Substitutions in a minibinder against Desulfovibrio acyl carrier protein

Target, acyl carrier protein from Desulfovibrio: MSVDIKALQQALKDAGIAPANGGEWLADVPLLRQGLDSIDFPAFIALLEDRFKVSISDAEMMRLRTLNDFAAFLDGKAG

Starting binder, a helical minibinder of 90 residues: NEYREIEERIERILENGEFSEEELEKIRQILWLIFIAIKDFIKEKIEELRKRGIISKKEFREIVRRAREYMIEVLKPILEILEEKARERQ

Here is the predicted structure of the unmutated complex.
């Protein structure tokens, strides 16, 4: 299964989280640099776990900074 | 918003507060543990709501709002302590 960046952007929108630039979330820029605060991040993690039916460990969360990181991670979890 | 302001102030203090590497490591560990606790809180609330059906956007945002309020209550005293320590080291 391939995870689409647009699906991740929709998850952020569904969580009520908008990027600081007023447009769309950039896929290769850290989310924390685009207006995601540190409470929105775990909320996004929890939403992804629910939507994609995966578990994301604390250690794994430390390595997830961009939507590209999340997409690659979720693709790897397809096992 | 108030949470982001607190977070940004903590970040600046850690960058400019003249803390040792050992002190910074301990502070980051404490902040990380708080982050994990909040993630677990949000996850628990989502799981509770999911048992009753599909979670609406409104319900998810309410969980996040409560988590943000809780984090503000936890981080404010930490920020005050960090600000005081930073002043003592100037």
């Amino acid at each position: 299964m391939s995870v689409d960046i647009k699906a991740l952007q929709q998850a952020l929108k569904d969580a009520g989280i908008a990027p600081a630039n007023g447009g769309e979330w950039l896929a290769d820029v850290p989310l924390l640099r685009q207006g995601l605060d540190s409470i929105d991040f775990p909320a996004f993690i929890a939403l992804l776990e629910d939507r994609f039916k995966v578990s994301i460990s604390d250690a794994e969360m430390m390595r997830l900074r961009t939507l590209n990181d999340f997409a690659a991670f979720l693709d790897g979890k397809a096992g | 918003n108030e949470y982001r302001e607190i977070e940004e102030r903590i970040e600046r203090i850690l960058e400019n507060g003249e803390f040792s590497e050992e002190e910074l490591e301990k502070i980051r560990q404490i902040l990380w543990l708080i982050f994990i606790a909040i993630k677990d809180f949000i996850k628990e609330k989502i799981e509770e709501l999911r048992k009753r059906g599909i979670i609406s956007k409104k319900e998810f945002r309410e969980i996040v709002r409560r988590a943000r309020e809780y984090m503000i209550e936890v981080l404010k005293p930490i920020l005050e302590i960090l600000e005081e320590k930073a002043r003592e080291r100037q």

The site on the target is a hydrophobic stretch with an acidic rim. Target Ile39, Phe41, Pro42, Ala43, Ala46 and Leu47 form the middle, flanked by Ala15 on one side and Met61 and Met62 on the other. Around them lie the target's Asp14, Asp37, Asp40, Glu49, Asp50 and Asp58. Binder helices 2 and 3 cover most of this surface, while helix 1 meets the target loop at Ser38.

All structures and binding outcomes here are computed predictions, and none comes from an experiment. Each variant is built on, and compared with, the current lead, which at first is the starting binder.

1. Y3F removes the hydroxyl from Tyr3 in binder helix 1, which lies against target Asp37, Ser38 and Ile39 and hydrogen-bonds to the serine. The variant's predicted grip on the target is about as tight as before, and the lead is unchanged. Phe3 touches the same residues without the hydrogen bond, which suggests that the hydroxyl adds little.

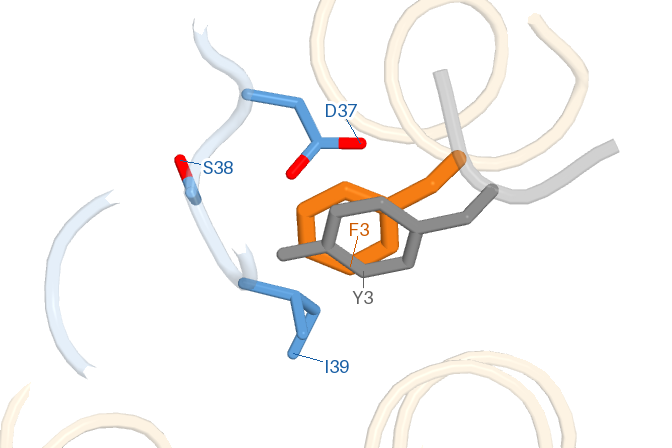
Y3F beside target Asp37, Ser38 and Ile39, with the old side chain in gray, the new one in orange and target residues in blue. Dashes in these pictures mark polar contacts in a single prediction; a bond that most other predictions lack is treated as absent in the text.

2. F60Y adds a hydroxyl to Phe60 in binder helix 3, which rests on target Ala15, Ala43 and Leu47. Engineered into the current lead, the substitution roughly preserves predicted binding and is not kept. Tyr60 still meets target Ala15 and Leu47, but both it and binder Val64 lose target Ala43, while binder Arg50 settles against target Asp50. These small shifts may cancel out.

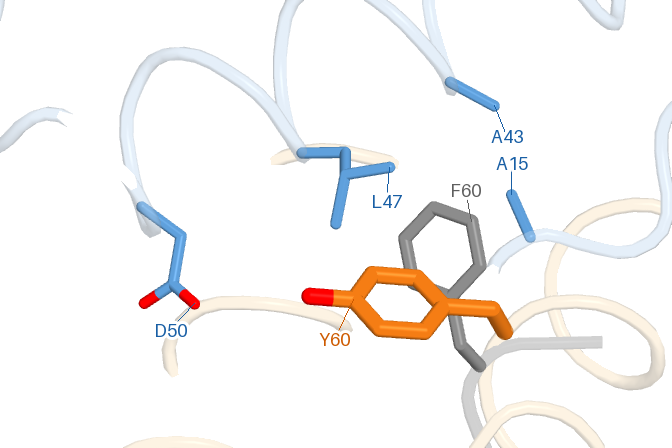
F60Y with target Ala15, Ala43, Leu47 and Asp50.

3. L14V/F35M changes binder Leu14, a helix 1 residue with no lasting target contact, and Phe35 in helix 2, which sits against target Phe41, Pro42 and Met61. If the pair is applied, binding is expected to go up, so this variant becomes the lead. Met35 touches target Ser38, Phe41 and Met61. Binder Ile38 now reaches target Pro42, and binder Lys39 gains contact with target Ile45 and a salt bridge to Glu49. A flexible methionine may let helix 2 seat better, though Val14 could contribute from outside the interface.

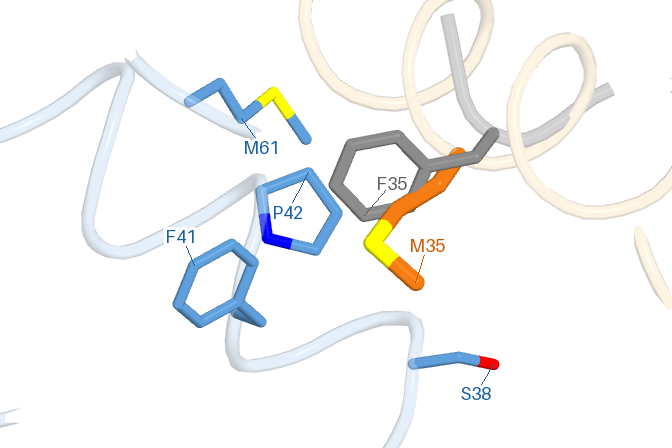
F35M with target Ser38, Phe41, Pro42 and Met61.

4. K43W/A67V replaces Lys43 in binder helix 2, salt-bridged to target Glu49, and Ala67 in helix 3, which grazes target Ile39. Following these substitutions, the modelled complex shows severely impaired binding, and the variant is dropped. It cannot be placed reliably on the target, so its contacts are unknown. The lost charge pair, added bulk at either position, or both could be responsible.

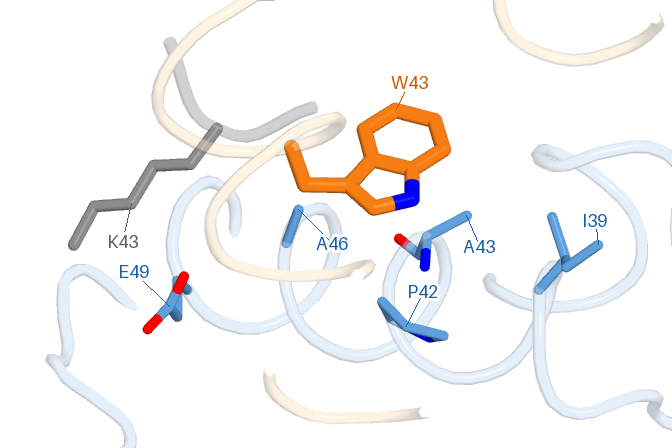
K43W with target Ile39, Pro42, Ala43, Ala46 and Glu49.

5. E7K/R50I alters Glu7 in binder helix 1, which hydrogen-bonds to the side chain and backbone of target Ser38, and Arg50 in helix 2, which pairs with target Asp50 near target Lys53. The variant's predicted grip is far looser, and the lead stands. No dependable binding geometry emerges. Lysine cannot accept hydrogen bonds as glutamate does, and isoleucine cannot form a salt bridge, so either change may be costly.

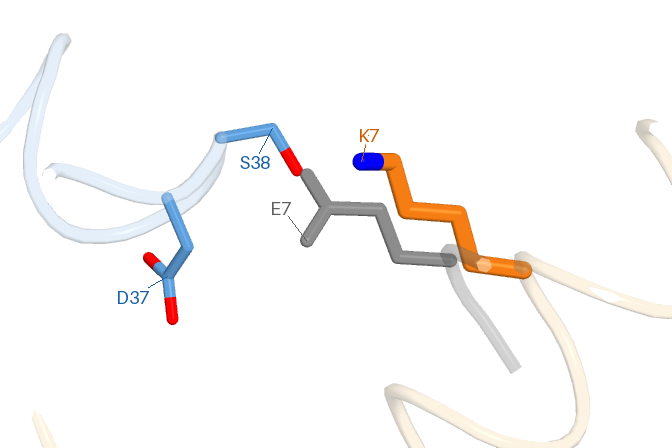
E7K with target Asp37 and Ser38.

6. F60Y returns, now on the L14V/F35M background, where binder Phe60 still contacts target Ala15, Ala43 and Leu47. Built into the current lead, it leaves computed binding about the same and is not carried forward. Tyr60 keeps target Leu47 and hydrogen-bonds to Asp50 but leaves both alanines, while binder Arg61 loses target Ala15 and the Lys13 backbone. The new bond seems only to offset these losses.

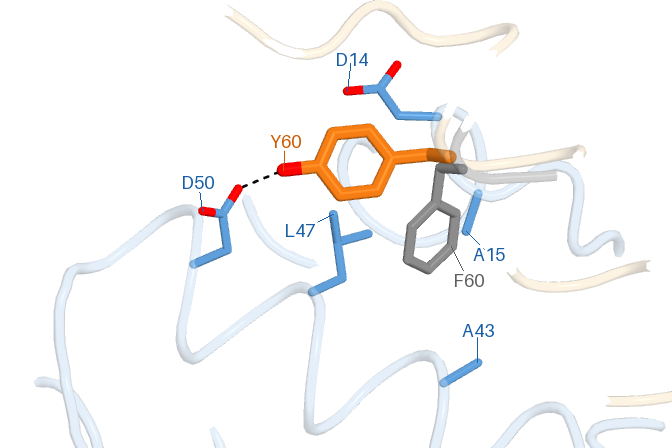
F60Y with target Asp14, Ala15, Ala43, Leu47 and Asp50.

7. R50W/R68M exchanges binder Arg50, the partner of target Asp50, and Arg68 in binder helix 3, which bridges target Asp37 and Asp40 and leans on Ile39. If both are applied, binding is predicted to fall sharply, so neither is kept. The variant's position on the target is uncertain. Removing positive charges from both ends of an acidic site is a plausible cause, although the share of each cannot be separated.

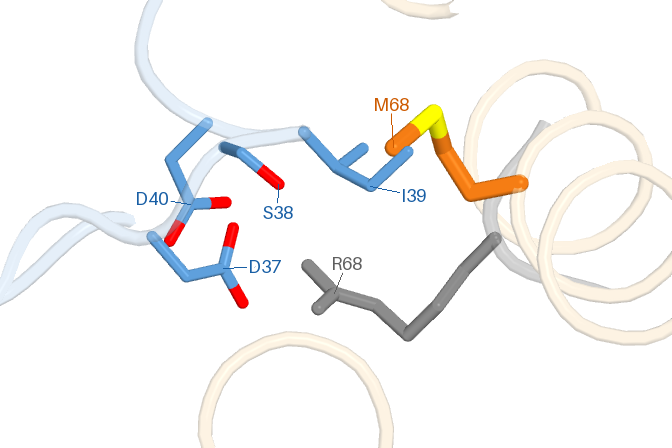
R68M, with the variant laid onto the earlier design's pose, beside target Asp37, Ser38, Ile39 and Asp40.

8. I38K puts lysine in place of Ile38 in binder helix 2, which nestles against target Ile39 and Pro42. Following I38K, the complex shows greatly impaired predicted binding, and the lead is retained. No well-defined arrangement is found. This substitution acts alone, and it probably forces a charge into a nonpolar contact with nothing to compensate for the loss of water.

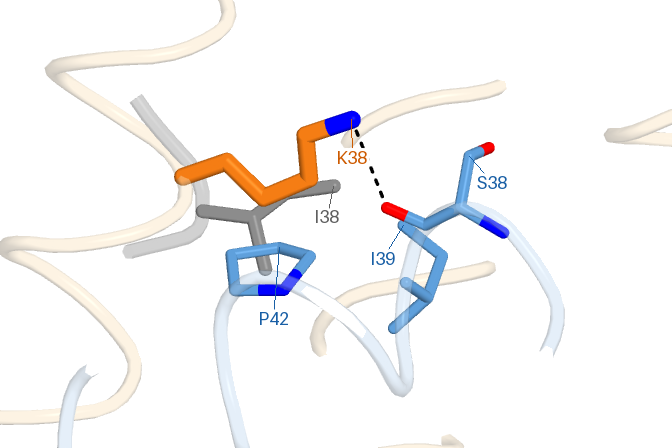
I38K with target Ser38, Ile39 and Pro42.

9. I55Y changes Ile55, in the loop between binder helices 2 and 3, which has no consistent contact with the target. The variant's modelled grip is far tighter, and it becomes the lead. Tyr55 only brushes target Leu47 and Asp50, too little to explain so large a gain. The ring may steady the binder's turn at the edge of the site.

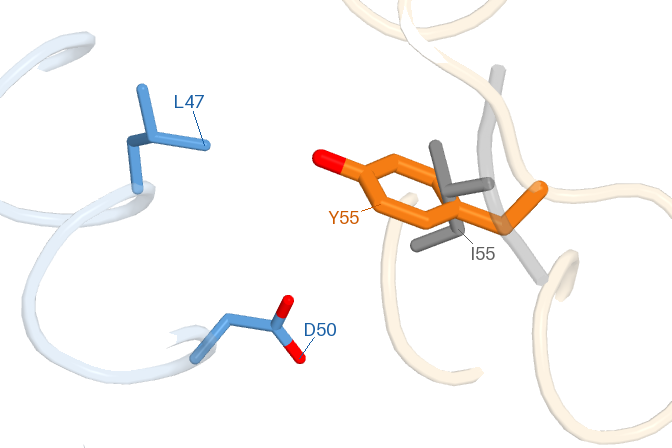
I55Y with target Leu47 and Asp50.

10. R50Y/V64Y places tyrosines at binder Arg50, which lies along target Asp50 in a salt bridge, and Val64 in binder helix 3, which touches target Ala43. Engineered into the current lead, the pair greatly loosens predicted binding and is set aside. The complex is too uncertain for contacts to be read. A large ring may not fit where valine meets the target helix, and the loss of the salt bridge may also count.

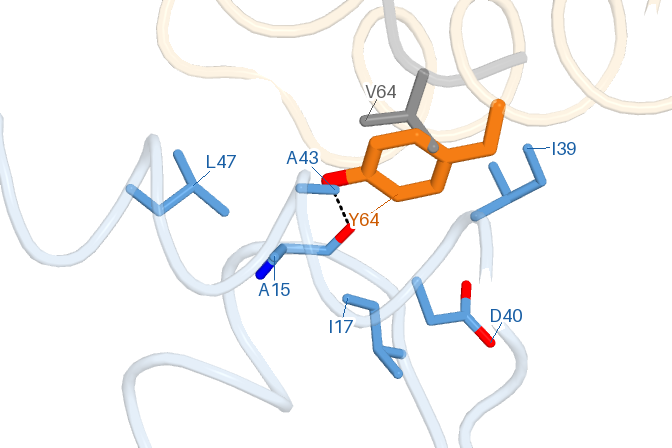
V64Y with target Ala15, Ile17, Ile39, Asp40, Ala43 and Leu47.

11. F60Y/R68K changes two residues of binder helix 3: Phe60, on target Ala15, Ala43 and Leu47, and Arg68, on target Asp37, Ile39 and Asp40. If these are applied, binding is expected to rise, and the variant takes over as lead. Tyr60 keeps the phenylalanine's contacts and adds hydrogen bonds to the backbone of target Ala43 and Phe44. Lys68 retains the arginine's packing and salt bridges, while binder Lys43 loses its bridge to target Glu49 and binder Val64 leaves target Ala43. Since F60Y alone is neutral on earlier leads, any benefit from the hydroxyl may depend on binder Tyr55 or Lys68, and the lysine may itself supply the gain.

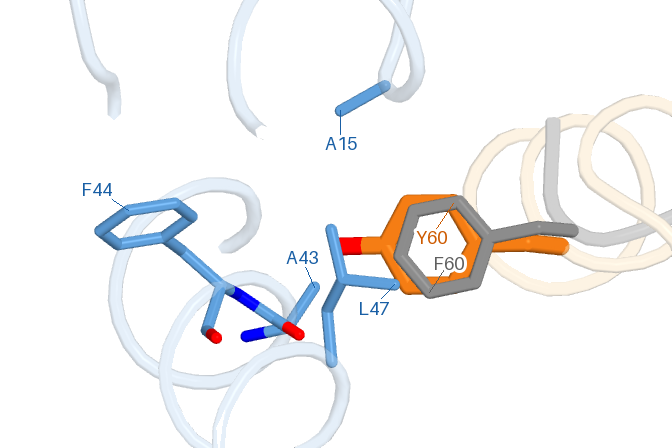
F60Y with target Ala15, Ala43, Phe44 and Leu47.

12. G17P/K57M alters Gly17, a binder loop residue with no stable target contact, and Lys57 in binder helix 3, salt-bridged to target Asp14. Following the pair, the complex shows improved computed binding, and both substitutions join the lead. Met57 gives up the bridge but touches target Asp14 and Leu47, and Pro17 stays off the target. Binder Glu7 gains packing against target Ser38, binder Trp32 replaces Met35 on target Phe41, and binder Arg61 loses its bond to the target Lys13 backbone. Wider hydrophobic cover, a stiffer loop, or both may account for the result.

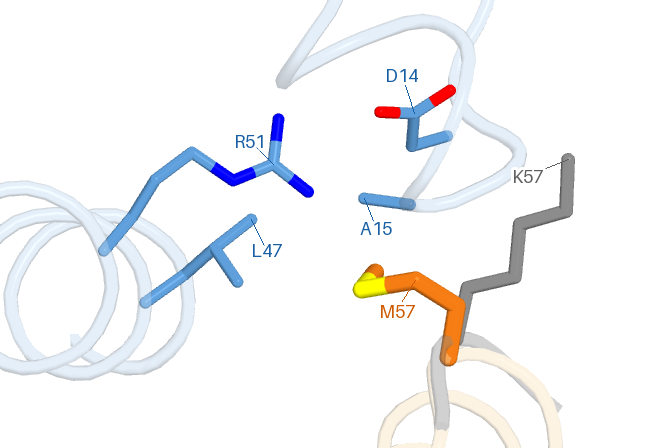
K57M with target Asp14, Ala15, Leu47 and Arg51.

13. W32A/M71F replaces Trp32 in binder helix 2, which covers target Phe41, Met61 and Met62, and Met71 in helix 3, which contacts target Ile39. The variant's predicted grip is looser, and it is not adopted. Ala32 reaches only target Met62, while Phe71 stays on target Ile39. Binder Met35 and Val64 regain target Phe41 and Ala43, respectively. The missing indole surface is the likelier cause, but an effect of Phe71 is not excluded.

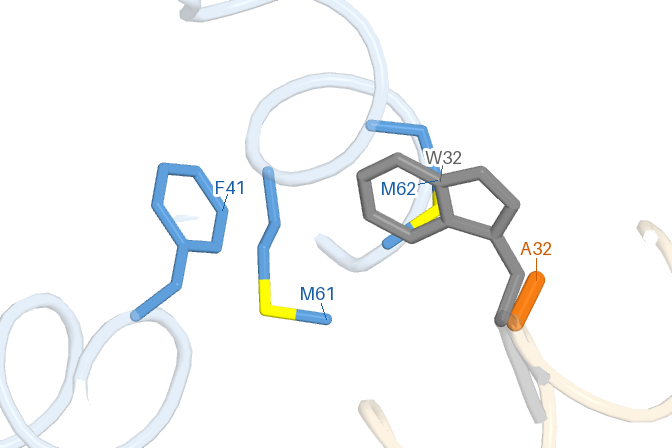
W32A with target Phe41, Met61 and Met62.

14. R4N/K39L changes Arg4 in binder helix 1, which skims target Gly35, and Lys39 in binder helix 2. The lysine runs along target Pro42, Ile45, Ala46 and Met61, pairs with Glu49 and hydrogen-bonds to the Ile56 backbone. Introduced into the current lead, the pair sharply loosens modelled binding and is discarded. Leu39 keeps the nonpolar contacts but none of the polar ones, and Asn4 only grazes target Asp37. Binder Lys43 picks up target Ala46 and Glu49, while binder Trp32 loses target Phe41. This points to the amino group of Lys39, though R4N may contribute.

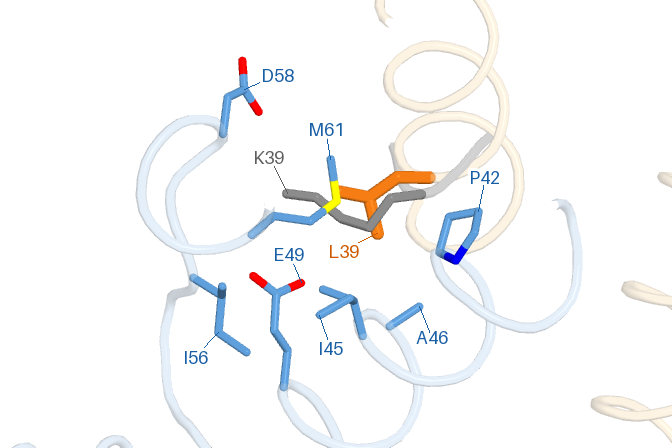
K39L with target Pro42, Ile45, Ala46, Glu49, Ile56, Asp58 and Met61.

15. W32V/K39I puts branched side chains at binder Trp32, on the target's Phe41, Met61 and Met62 patch, and binder Lys39, which stretches from target Pro42 to Glu49. If both are applied, predicted binding drops steeply, so the lead stays. Val32 has no lasting target contact, and Ile39 of the binder keeps only target Pro42. Binder Met35 loses target Ser38 and Pro42, binder Ile36 loses target Asp58, and binder Glu7 sits near the like-charged target Asp37. The shorter side chains appear to leave this part of helix 2 poorly anchored.

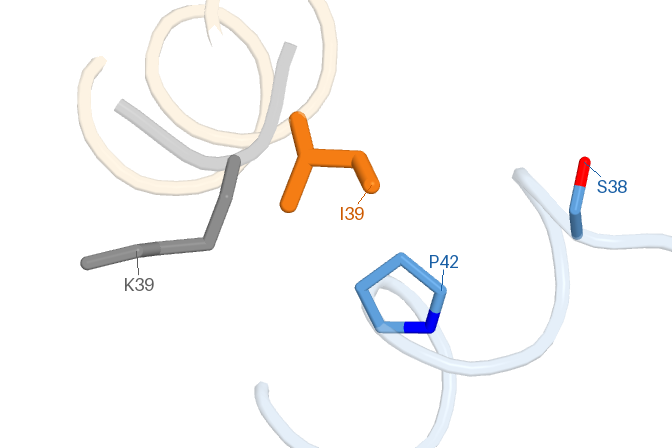
K39I, with the old binder laid onto the new pose, beside target Ser38 and Pro42.

16. K39E reverses the charge of binder Lys39, whose tip engages target Glu49 and the Ile56 backbone. Following K39E, the complex shows strongly impaired predicted binding, and the variant is not kept. Glu39 still touches target Pro42 and Ile45 but lies close to target Glu49 and Asp58. Binder Lys43 bridges to target Glu49 and binder Met57 reaches target Ala15, without making up the loss. Repulsion probably adds to the cost, but the leucine and isoleucine variants suggest that losing the amino group also matters.

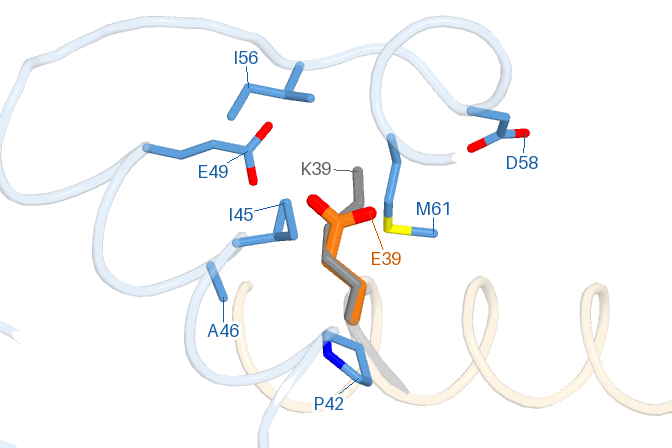
K39E with target Pro42, Ile45, Ala46, Glu49, Ile56, Asp58 and Met61.

The best design is variant 12, which carries L14V/G17P/F35M/I55Y/K57M/F60Y/R68K. It is predicted to bind far better than the starting binder, and its interface is modelled with confidence.

Final binder: NEYREIEERIERIVENPEFSEEELEKIRQILWLIMIAIKDFIKEKIEELRKRGIYSMKEYREIVRRAKEYMIEVLKPILEILEEKARERQ

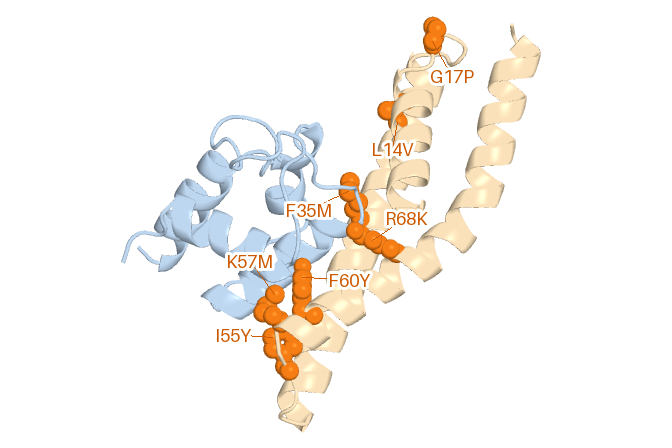
The whole final complex, with the target in pale blue, the binder in pale orange and the side chains that differ from the start as orange spheres.

Against this target, the predictions favor nonpolar side chains over the middle of the site. Binder position 38 needs a hydrophobic residue such as isoleucine against target Ile39 and Pro42, and a broad ring at binder position 32 appears to suit target Phe41, Met61 and Met62. Binder Met35, Met57 and Tyr60 extend this cover, though each enters the lead alongside a second substitution. Tyrosine at binder position 55 gives the clearest single gain, for reasons its contacts leave open.

At the rim, the predictions favor positive charges facing most of the target's acids. Binder Lys39 is the best supported, laying its carbon chain on the hydrophobic surface and its charge beside target Glu49. Lysine or arginine at binder position 68 suits target Asp37 and Asp40. Binder Arg50, facing target Asp50, and binder Glu7, bonded to target Ser38, also look worth keeping, on evidence from paired substitutions only. The changes to avoid are a lysine at binder position 38, an acidic or purely nonpolar residue at 39, a small residue at 32, and possibly bulky aromatics at 43, 50 or 64.